# Designing an antibody Fv against RsfS

The target is ribosomal silencing factor RsfS from Clostridia.

Target sequence: MIQTILADKKAKNIEIIDLEGKTILADRFVIATGTSVTHVKALAGEVEEMMKNNHQIMPDHIEGYHSGRWILLDYGDVVVHVFHAEERDFYSLEKLWRASRS

Starting Fv, with heavy chain (HC) and light chain (LC) each numbered sequentially: VH: QVQLQETGGGLVQPGGSMKISCVTSGFPLKYSAMSWVRQSPGKGLEWVAEIKAAILGDTTYYAPSVKGRFTVSRDDSQNMVYLQMNNLRAEDTGIYYCAQKPPGSPGMEYWGQGTTVTVSS VL: DIVLTQTPLTLPVSPGQRATISCRASQSLPGSRKSYYNWYQQKPGQPPKLLVHAVTNLASGVPARFSGSGSGTDFTLTIHPVEPEDFATYYCQQVYYDSQTFGGGTKLEIK

Structure prediction before any mutation:
């Protein structure tokens, strides 16, 4: 659902990370990359709008929206991260959480 | 409205210990990195320590001048950040600020008013 | 370790003039993570205030008369025109994922 919204709006490098059993932060991260600050904001806005209009689901928190370099949409069980490419490499969330259990 | 308030400063003798706190409100602490920055009277800013956001693994980092003596920690459910300072020295004297780094910003966007730590006989 | 050298230490200017503050890093650090450069303003008795992050991006609410620029090891903050409320101390900062360094500060004074 969120993955489809991001793909339809041309997000890059969409990853889903299963966190169940690794942390209490969420069950999953959905991570995507925008090609510009404007694209990052548009991706996050479309996720927010489509979730609100089509599913009546509002995020508990939205962080980083004004900068447009890393926007976080906290839907409780799922946390959506939309990064600018530079920040995606800088923070490396997928490396951190994919390596945490084996 | 983001608010940060440092508490717990005061006078301590060299070799002593002190724990200072940062009370936060107006944002979900769990998604922010939090730094401690100090400033000696009439001098510049010095970064002391940082604890990364919980989604970055709560990893802690320290300036070389305090590594091994200071410990930064957080309690996201209580909106608290702490700095435990051990084996204090005269050069640790200064105003200690907590500062918030939200997702997407490498800069310290919000600062507290600071709490003063004085290390003197 | 990185040292940030700010010049000048004290910069006297008159309101309406252009002020240019320089920050030079002692080396360009190679690594797998990007470094960032920020600028802060601090007035007496107040905490620092973020002005510029990631070299060129103005923080929320910062007037357009402030601008940041630079690359490599050389970075500048420009204020044009200088207003009376801009007389303060300015700090540059370098940020890595695991470490941070502030410059020594530049005091902007009325001429």
């Amino acid at each position: 659902m969120i993955q489809t919204i991001l793909a339809d709006k041309k997000a890059k490098n969409i990853e889903i990370i299963d966190l169940e059993g690794k942390t209490i932060l969420a069950d999953r991260f959905v991570i995507a990359t925008g090609t510009s600050v404007t694209h990052v904001k548009a991706l996050a806005g479309e996720v927010e709008e489509m979730m609100k209009n089509n599913h009546q689901i509002m995020p508990d928190h939205i962080e980083g929206y004004h900068s447009g370099r890393w926007i976080l949409l906290d839907y409780g069980d799922v946390v959506v991260h939309v990064f600018h490419a530079e920040e995606r490499d800088f923070y490396s969330l997928e490396k951190l959480w994919r390596a945490s259990r084996s | 409205q983001v608010q940060l308030q440092e508490t717990g400063g005061g006078l301590v003798q060299p070799g002593g210990s002190m724990k200072i706190s940062c009370v936060t409100s107006g944002f979900p602490l769990k998604y922010s990195a939090m730094s401690w920055v100090r400033q000696s009277p009439g001098k510049g800013l010095e970064w002391v320590a940082e604890i990364k956001a919980a989604i970055l693994g709560d990893t802690t980092y320290y300036a070389p001048s305090v590594k091994g003596r200071f410990t930064v920690s957080r309690d996201d459910s209580q909106n608290m950040v702490y700095l435990q300072m051990n084996n204090l020295r005269a050069e640790d004297t200064g105003i200690y600020y907590c500062a918030q780094k939200p997702p997407g910003s490498p800069g310290m966007e919000y600062w507290g008013q600071g709490t003063t730590v004085t290390v003197s006989s | 370790d990185i040292v940030l050298t700010q010049t000048p230490l004290t910069l006297p200017v008159s309101p309406g003039q252009r002020a240019t503050i320089s920050c030079r890093a002692s080396q360009s650090l190679p690594g797998s993570r990007k470094s960032y450069y920020n600028w802060y303003q601090q007035k007496p008795g107040q905490p620092p205030k973020l002005l510029v992050h990631a070299v060129t991006n103005l923080a929320s609410g910062v007037p357009a008369r402030f601008s940041g620029s630079g690359s490599g090891t050389d970075f500048t903050l420009t204020i044009h025109p200088v207003e009376p409320e801009d007389f303060a101390t300015y700090y540059c900062q370098q940020v890595y994922y695991d470490s941070q360094t502030f410059g020594g500060g530049t005091k902007l004074e009325i001429k």

All structures and outcomes here come from computational prediction, and none has been measured.

## The heavy-chain loops and their light-chain neighbours

What happens when the starting design takes HC P28K, L56V, G104D and S105T?

Prediction: Affinity is lower, and the candidate has no reliable placement. Originally HC Pro28 lies against target His61 and Glu63, and HC Leu56 against target Trp70, Tyr91 and Leu93. Shortening that leucine may loosen a hydrophobic contact, but any of the replacements could be responsible.

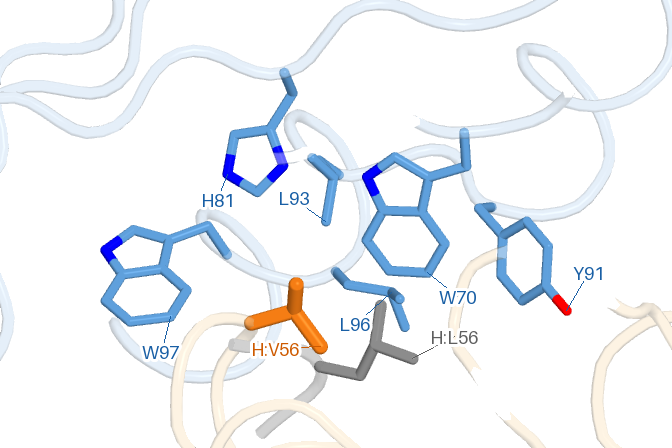
HC L56V near target Trp70, Tyr91 and Leu93, with the old side chain gray, the new one orange and target residues blue. Throughout, dashed lines are the polar contacts of just the one model drawn; the description keeps to bonds found in a majority of the models.

How do HC A54P and I55T fare alongside LC R33W and Y36L?

Prediction: The candidate is less likely to bind, and its position is uncertain. Threonine brings a hydroxyl where HC Ile55 meets nonpolar target Leu25, Phe29 and Trp70, while leucine cannot reproduce LC Tyr36's hydrogen bond to target Glu87. Either may contribute.

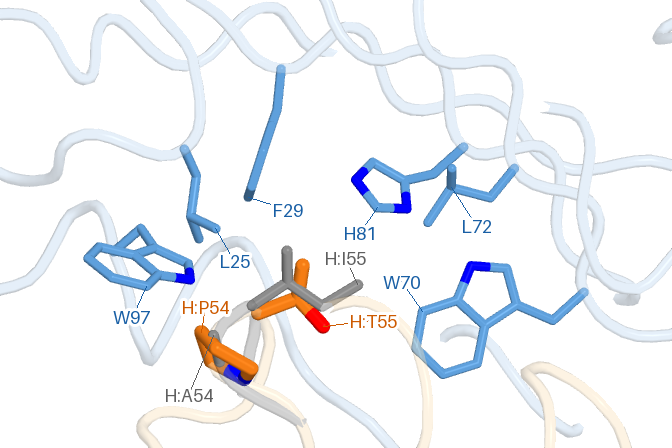
HC I55T and A54P beside target Leu25, Phe29 and Trp70.

What about HC P103R and G104S, in CDR-H3?

Prediction: Affinity drops, with no dependable bound arrangement. HC Pro103 rests on target Glu63 and Trp70. Arginine could in principle pair with the glutamate, but its charge may suit the aromatic surface poorly, and serine may crowd the loop.

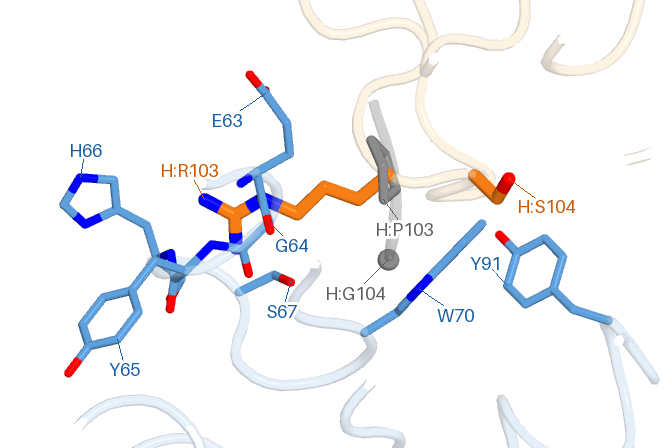
HC P103R and G104S overlaid on the earlier pose, near target Glu63 and Trp70.

What follows from HC A54V and L56H, in CDR-H2?

Prediction: Binding becomes less likely, and the model cannot settle on a placement. HC Ala54 touches target Leu25, and HC Leu56 sits among hydrophobic side chains, which may favor leucine over the more polar histidine.

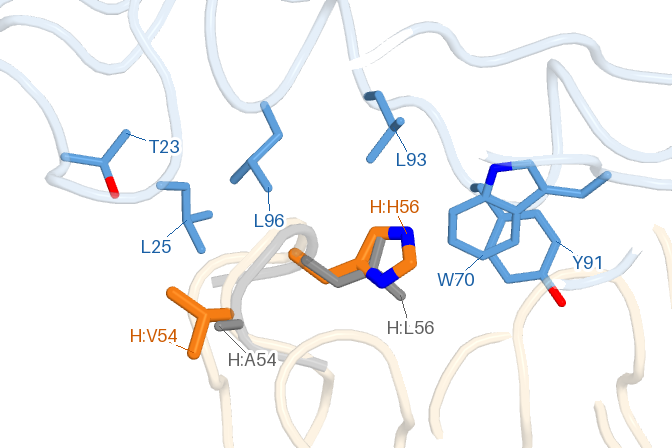
HC L56H and A54V near target Leu25, Trp70 and Tyr91.

How does the combination of HC I55V and S105D with LC R33K and Y97R compare?

Prediction: Affinity is about the same, so the starting design remains the current lead. HC Val55 loses target Leu25 but keeps Phe29, Trp70 and the backbone hydrogen bond to Trp97. LC positions 33, 36 and 97 all lose target Phe90, suggesting that those contacts are not decisive.

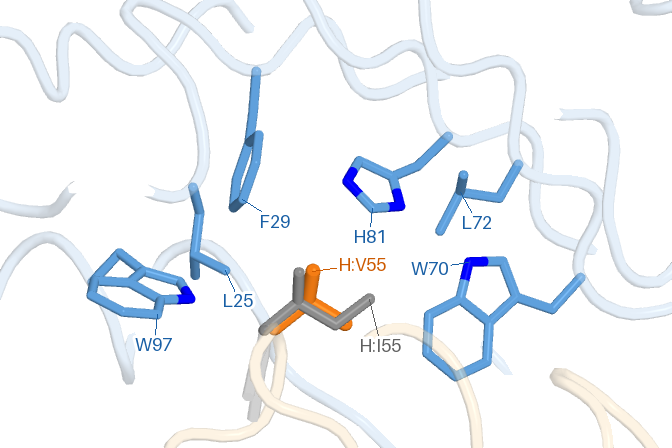
HC I55V among target Leu25, Phe29, Trp70 and Trp97.

What do HC A54L, I55V and P103F do together with LC S35R?

Prediction: Affinity is higher, and this candidate becomes the current lead. HC Leu54 reaches target Ile24 as well as Leu25, and HC Phe103 adds target Gly64 and Leu72 to proline's contacts. HC Val55 keeps the backbone hydrogen bond, HC Lys30 now touches target Leu25, and LC Arg35 makes no lasting contact.

Broader hydrophobic coverage plausibly outweighs the loss of LC Lys34's salt bridge to target Glu86 and LC Tyr36's hydrogen bond to Glu87.

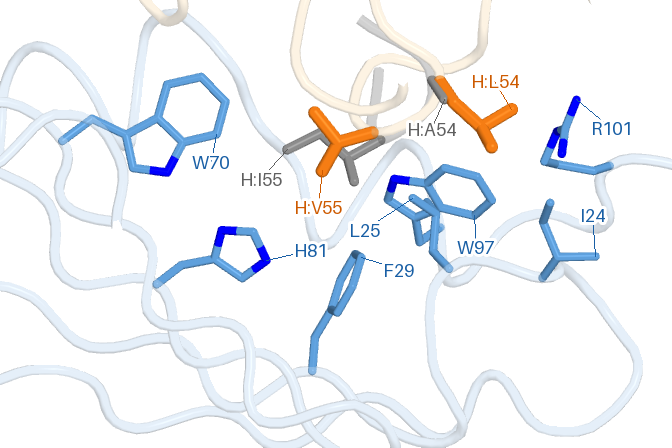
HC I55V and A54L against target Ile24, Leu25, Phe29 and Trp97.

## CDR-H2 and CDR-H3

What is the effect of HC V55E and D58Q?

Prediction: Affinity falls and the Fv sits differently. HC Val55's contacts with target Leu25, Phe29 and Trp97 give way to a salt bridge from HC Glu55 to target Arg69, close to the like-charged Glu87. HC position 58 has no stable contact in either design, so a charge at the hydrophobic site is the likelier cause.

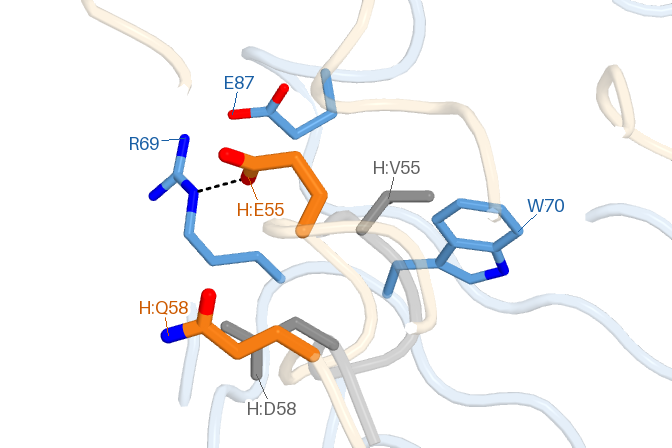
HC V55E and D58Q near target Arg69 and Glu87, with the old binder overlaid on the new pose.

Where do HC S105E, HC P106R and LC Y96G take the design?

Prediction: The candidate is more likely to bind and becomes the current lead. None of the old residues touches the target consistently, and of the new ones only HC Arg106 grazes target Phe90. The contacts do not explain the gain.

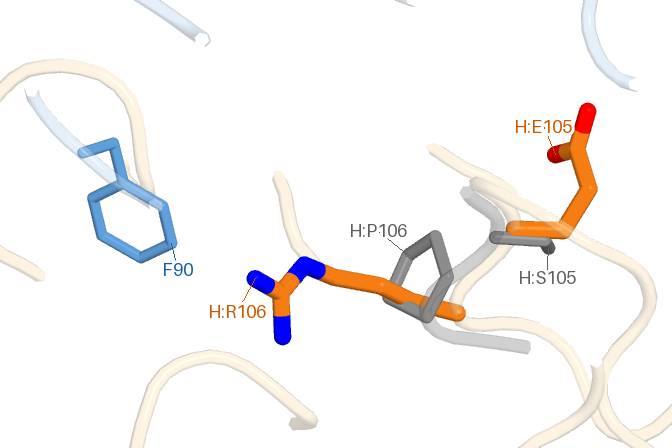
HC P106R and S105E, shown with target Phe90.

## The target surface from Leu25 to Trp70

How does the current lead respond to HC Y31A, L56V and F103W?

Prediction: Affinity is far lower, with no trustworthy placement. HC Tyr31 covers target His61, Glu63, Leu72 and Asp74 and hydrogen-bonds to Asp74, a role alanine cannot fill. The shorter valine and bulkier tryptophan may also fit poorly around target Trp70.

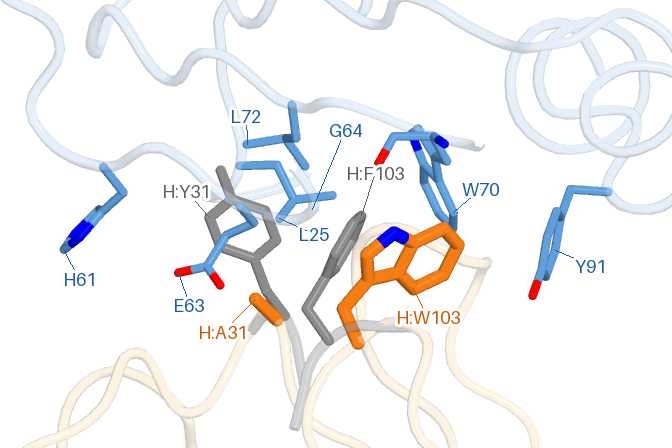
HC F103W and Y31A overlaid on the earlier pose, near target Glu63, Trp70 and Leu72.

What comes of HC K30Y, G57Y and R106N?

Prediction: Binding is much less likely. HC Tyr57 gains contact with target Leu96, Trp97 and Ser100, but HC Tyr30 trades lysine's salt bridge to target Asp74 for a hydrogen bond to His61. HC Leu54 loses target Ile24, HC Pro28 loses His61, and LC Arg35 approaches the like-charged target Arg69. These costs may outweigh the added packing.

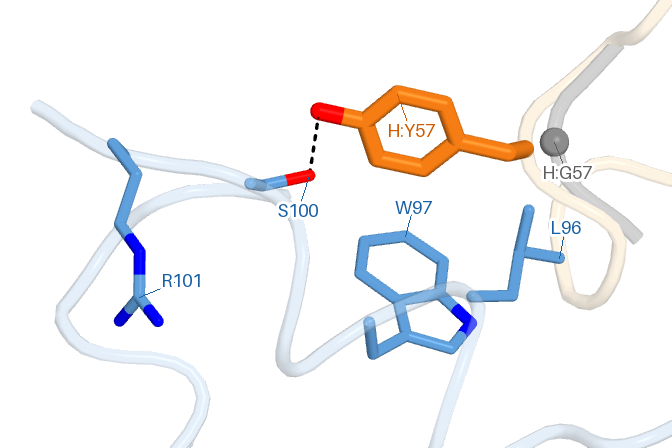
HC G57Y beside target Leu96, Trp97 and Ser100.

What if the candidate carries HC L54F and F103Y?

Prediction: Affinity falls sharply, and the placement is unresolved. A rigid ring may not fit where HC Leu54 meets target Ile24 and Leu25, or tyrosine's hydroxyl may be unwelcome near target Trp70 and Leu72. The two effects cannot be separated.

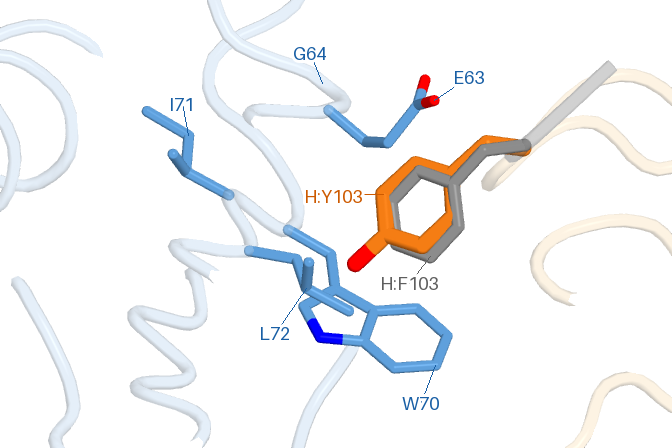
HC F103Y near target Glu63, Gly64, Trp70 and Leu72.

And with HC Y31E, L54Y and L56Y?

Prediction: The candidate is far less likely to bind and lacks a clear position. Glutamate replaces a ring lying beside acidic target Glu63 and Asp74, inviting repulsion. The tyrosines may also crowd surfaces that both leucines already cover.

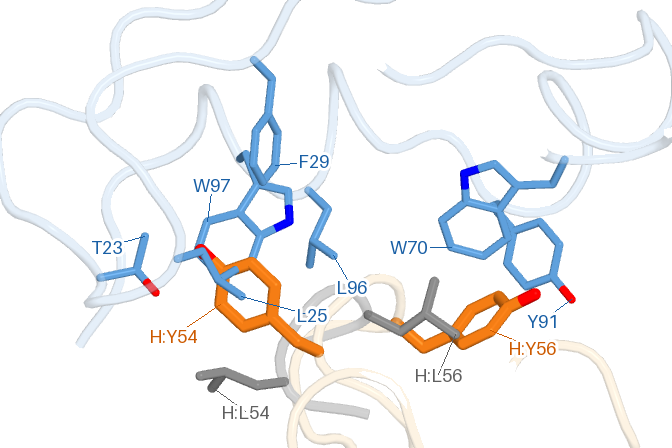
HC L56Y and L54Y overlaid on the earlier pose, near target Leu25, Trp70 and Tyr91.

How do HC K30L, L56M and F103M perform?

Prediction: Affinity is much lower. The methionines keep their predecessors' contacts, apart from target Gly64 at HC position 103. HC Leu30, however, loses target Leu25 and the Asp74 salt bridge, and only brushes Ile24. Both candidates that replace HC Lys30 do badly, which suggests its charge matters, though methionine's flexibility could also be costly.

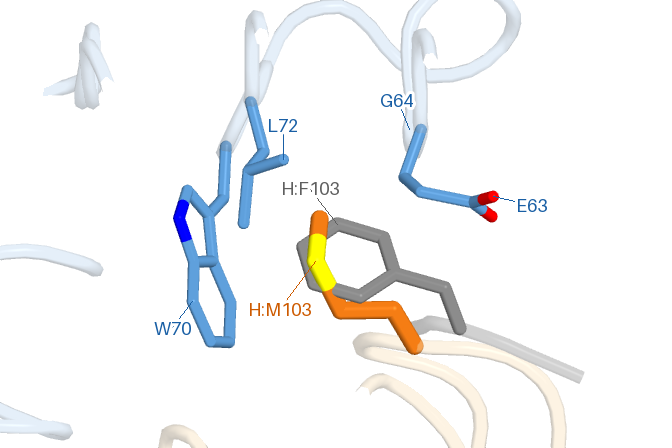
HC F103M against target Glu63, Trp70 and Leu72.

What results from HC L54A with F103L?

Prediction: Affinity is essentially unchanged, and the current lead stays. HC Ala54 gives up target Ile24, HC Leu103 gives up Gly64, and HC Lys30 leaves Leu25. New contacts may compensate: HC Val55 reaches target His81, HC Gly104's backbone hydrogen-bonds to Tyr91, and LC Tyr36 touches Phe90.

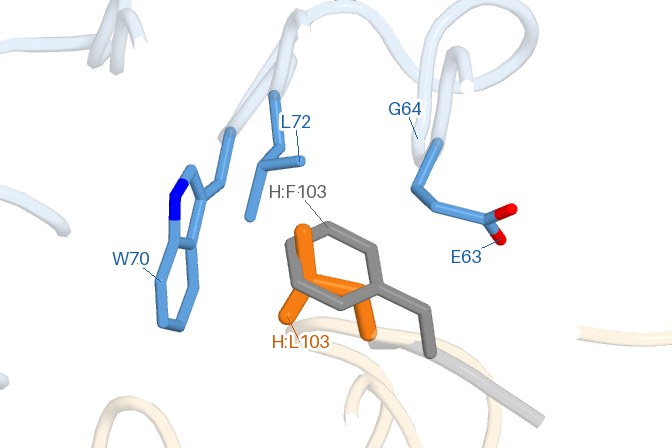
HC F103L beside target Glu63, Gly64, Trp70 and Leu72.

What if HC F103L is paired with HC D58G instead?

Prediction: The candidate is about as likely to bind, and neither replacement is kept. HC position 58 still makes no stable contact, while HC Leu103 again holds target Glu63, Trp70 and Leu72. An aromatic ring therefore seems optional here.

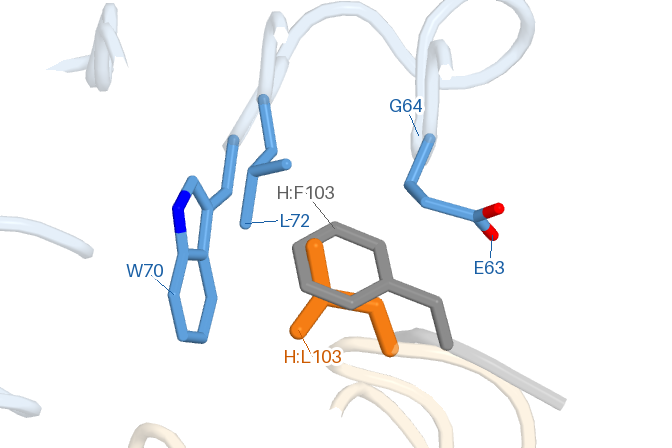
HC F103L, shown with target Glu63, Trp70 and Leu72.

## The target surface around Trp70 and His61

What do HC G104A and LC Y37M bring?

Prediction: Affinity rises, making this the current lead. Alanine's methyl group meets target Trp70, where HC Gly104 had no consistent contact. That small nonpolar addition is a plausible cause, although LC Met37, which like the tyrosine has no stable contact, could act indirectly.

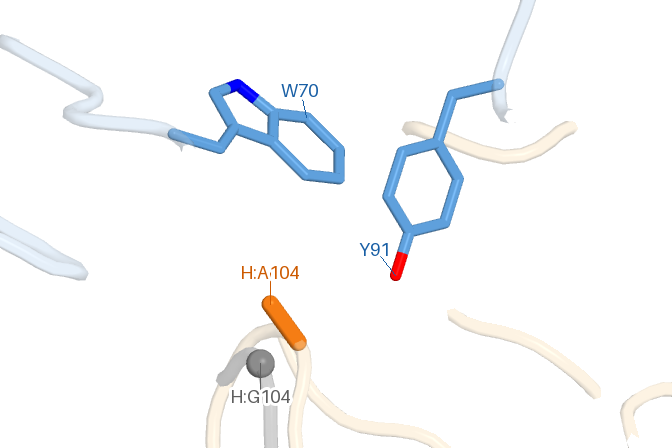
HC G104A near target Trp70 and Tyr91.

How do HC P28V and LC L29P affect the design?

Prediction: Binding is less likely. HC Val28 touches target His61 just as proline does, and LC position 29 has no lasting contact before or after. HC Leu54 loses target Ile24, but an earlier candidate tolerates that loss, so the contacts leave the drop largely unexplained.

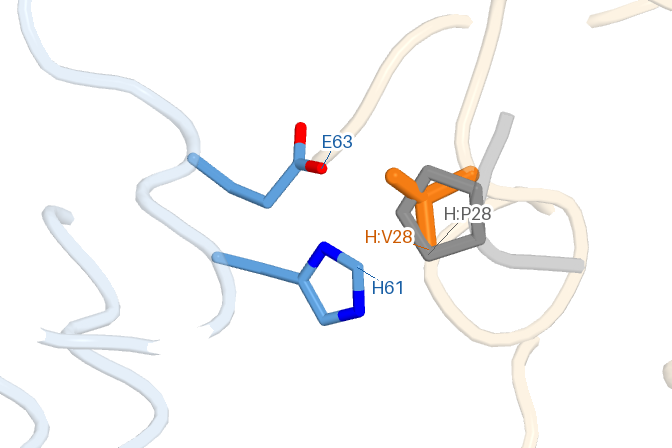
HC P28V near target His61 and Glu63.

What is the outcome of HC L54N and F103K?

Prediction: Affinity is far lower, with no convincing placement. Asparagine puts an amide where HC Leu54 meets target Ile24 and Leu25, and lysine puts a charge where HC Phe103 meets Trp70 and Leu72. Both sites probably prefer nonpolar partners.

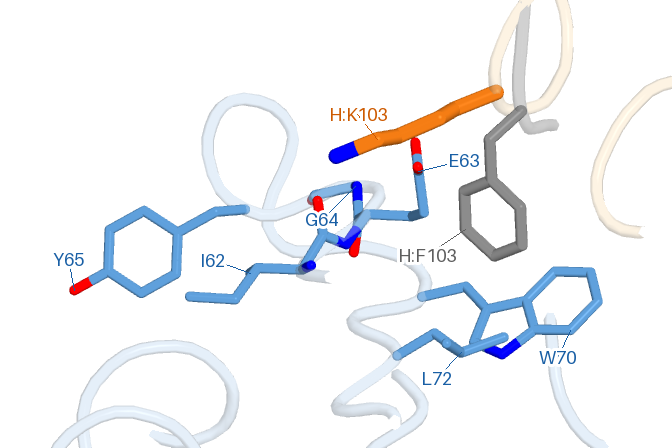
HC F103K overlaid on the earlier pose, near target Glu63, Trp70 and Leu72.

## The whole interface

The best design carries HC A54L, I55V, P103F, G104A, S105E and P106R, with LC S35R, Y37M and Y96G. Its predicted affinity is far higher than the starting design's, and its interface is modelled with confidence.

Final sequences: VH: QVQLQETGGGLVQPGGSMKISCVTSGFPLKYSAMSWVRQSPGKGLEWVAEIKALVLGDTTYYAPSVKGRFTVSRDDSQNMVYLQMNNLRAEDTGIYYCAQKPFAERGMEYWGQGTTVTVSS VL: DIVLTQTPLTLPVSPGQRATISCRASQSLPGSRKRYMNWYQQKPGQPPKLLVHAVTNLASGVPARFSGSGSGTDFTLTIHPVEPEDFATYYCQQVGYDSQTFGGGTKLEIK

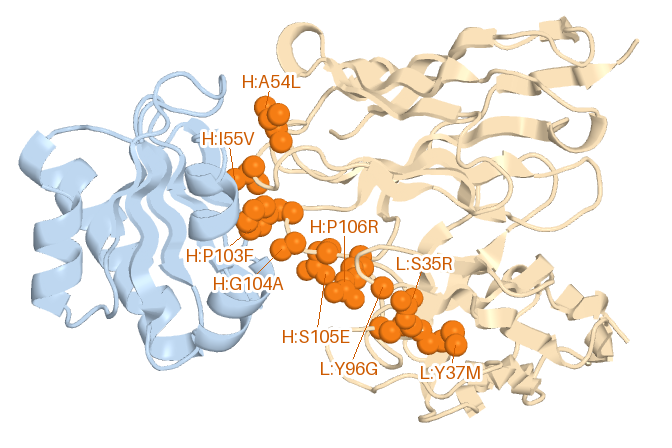
The final complex, with the target pale blue, the binder pale orange and side chains that differ from the start as orange spheres.

The predictions favor nonpolar heavy-chain coverage of target Trp70 and the surface extending to Leu25. That means leucine or alanine at HC 54, valine or isoleucine at HC 55 with its backbone hydrogen bond to target Trp97, leucine at HC 56, phenylalanine or leucine at HC 103, and alanine at HC 104.

Alongside this patch, they favor HC Lys30 and Tyr31 bonding to target Asp74, and HC Pro28 against His61. The light chain's role appears more adaptable: in the best design, LC Arg33 forms salt bridges with target Glu86 and Glu87 despite nearby Arg69, and LC Tyr97 rests on target Phe90.

The predictions argue against polar or charged side chains in the hydrophobic patch, aromatic rings at HC 54 or 56, tyrosine or tryptophan at HC 103, and loss of HC Lys30 or Tyr31. Because every candidate combines replacements, each single-position preference remains an inference.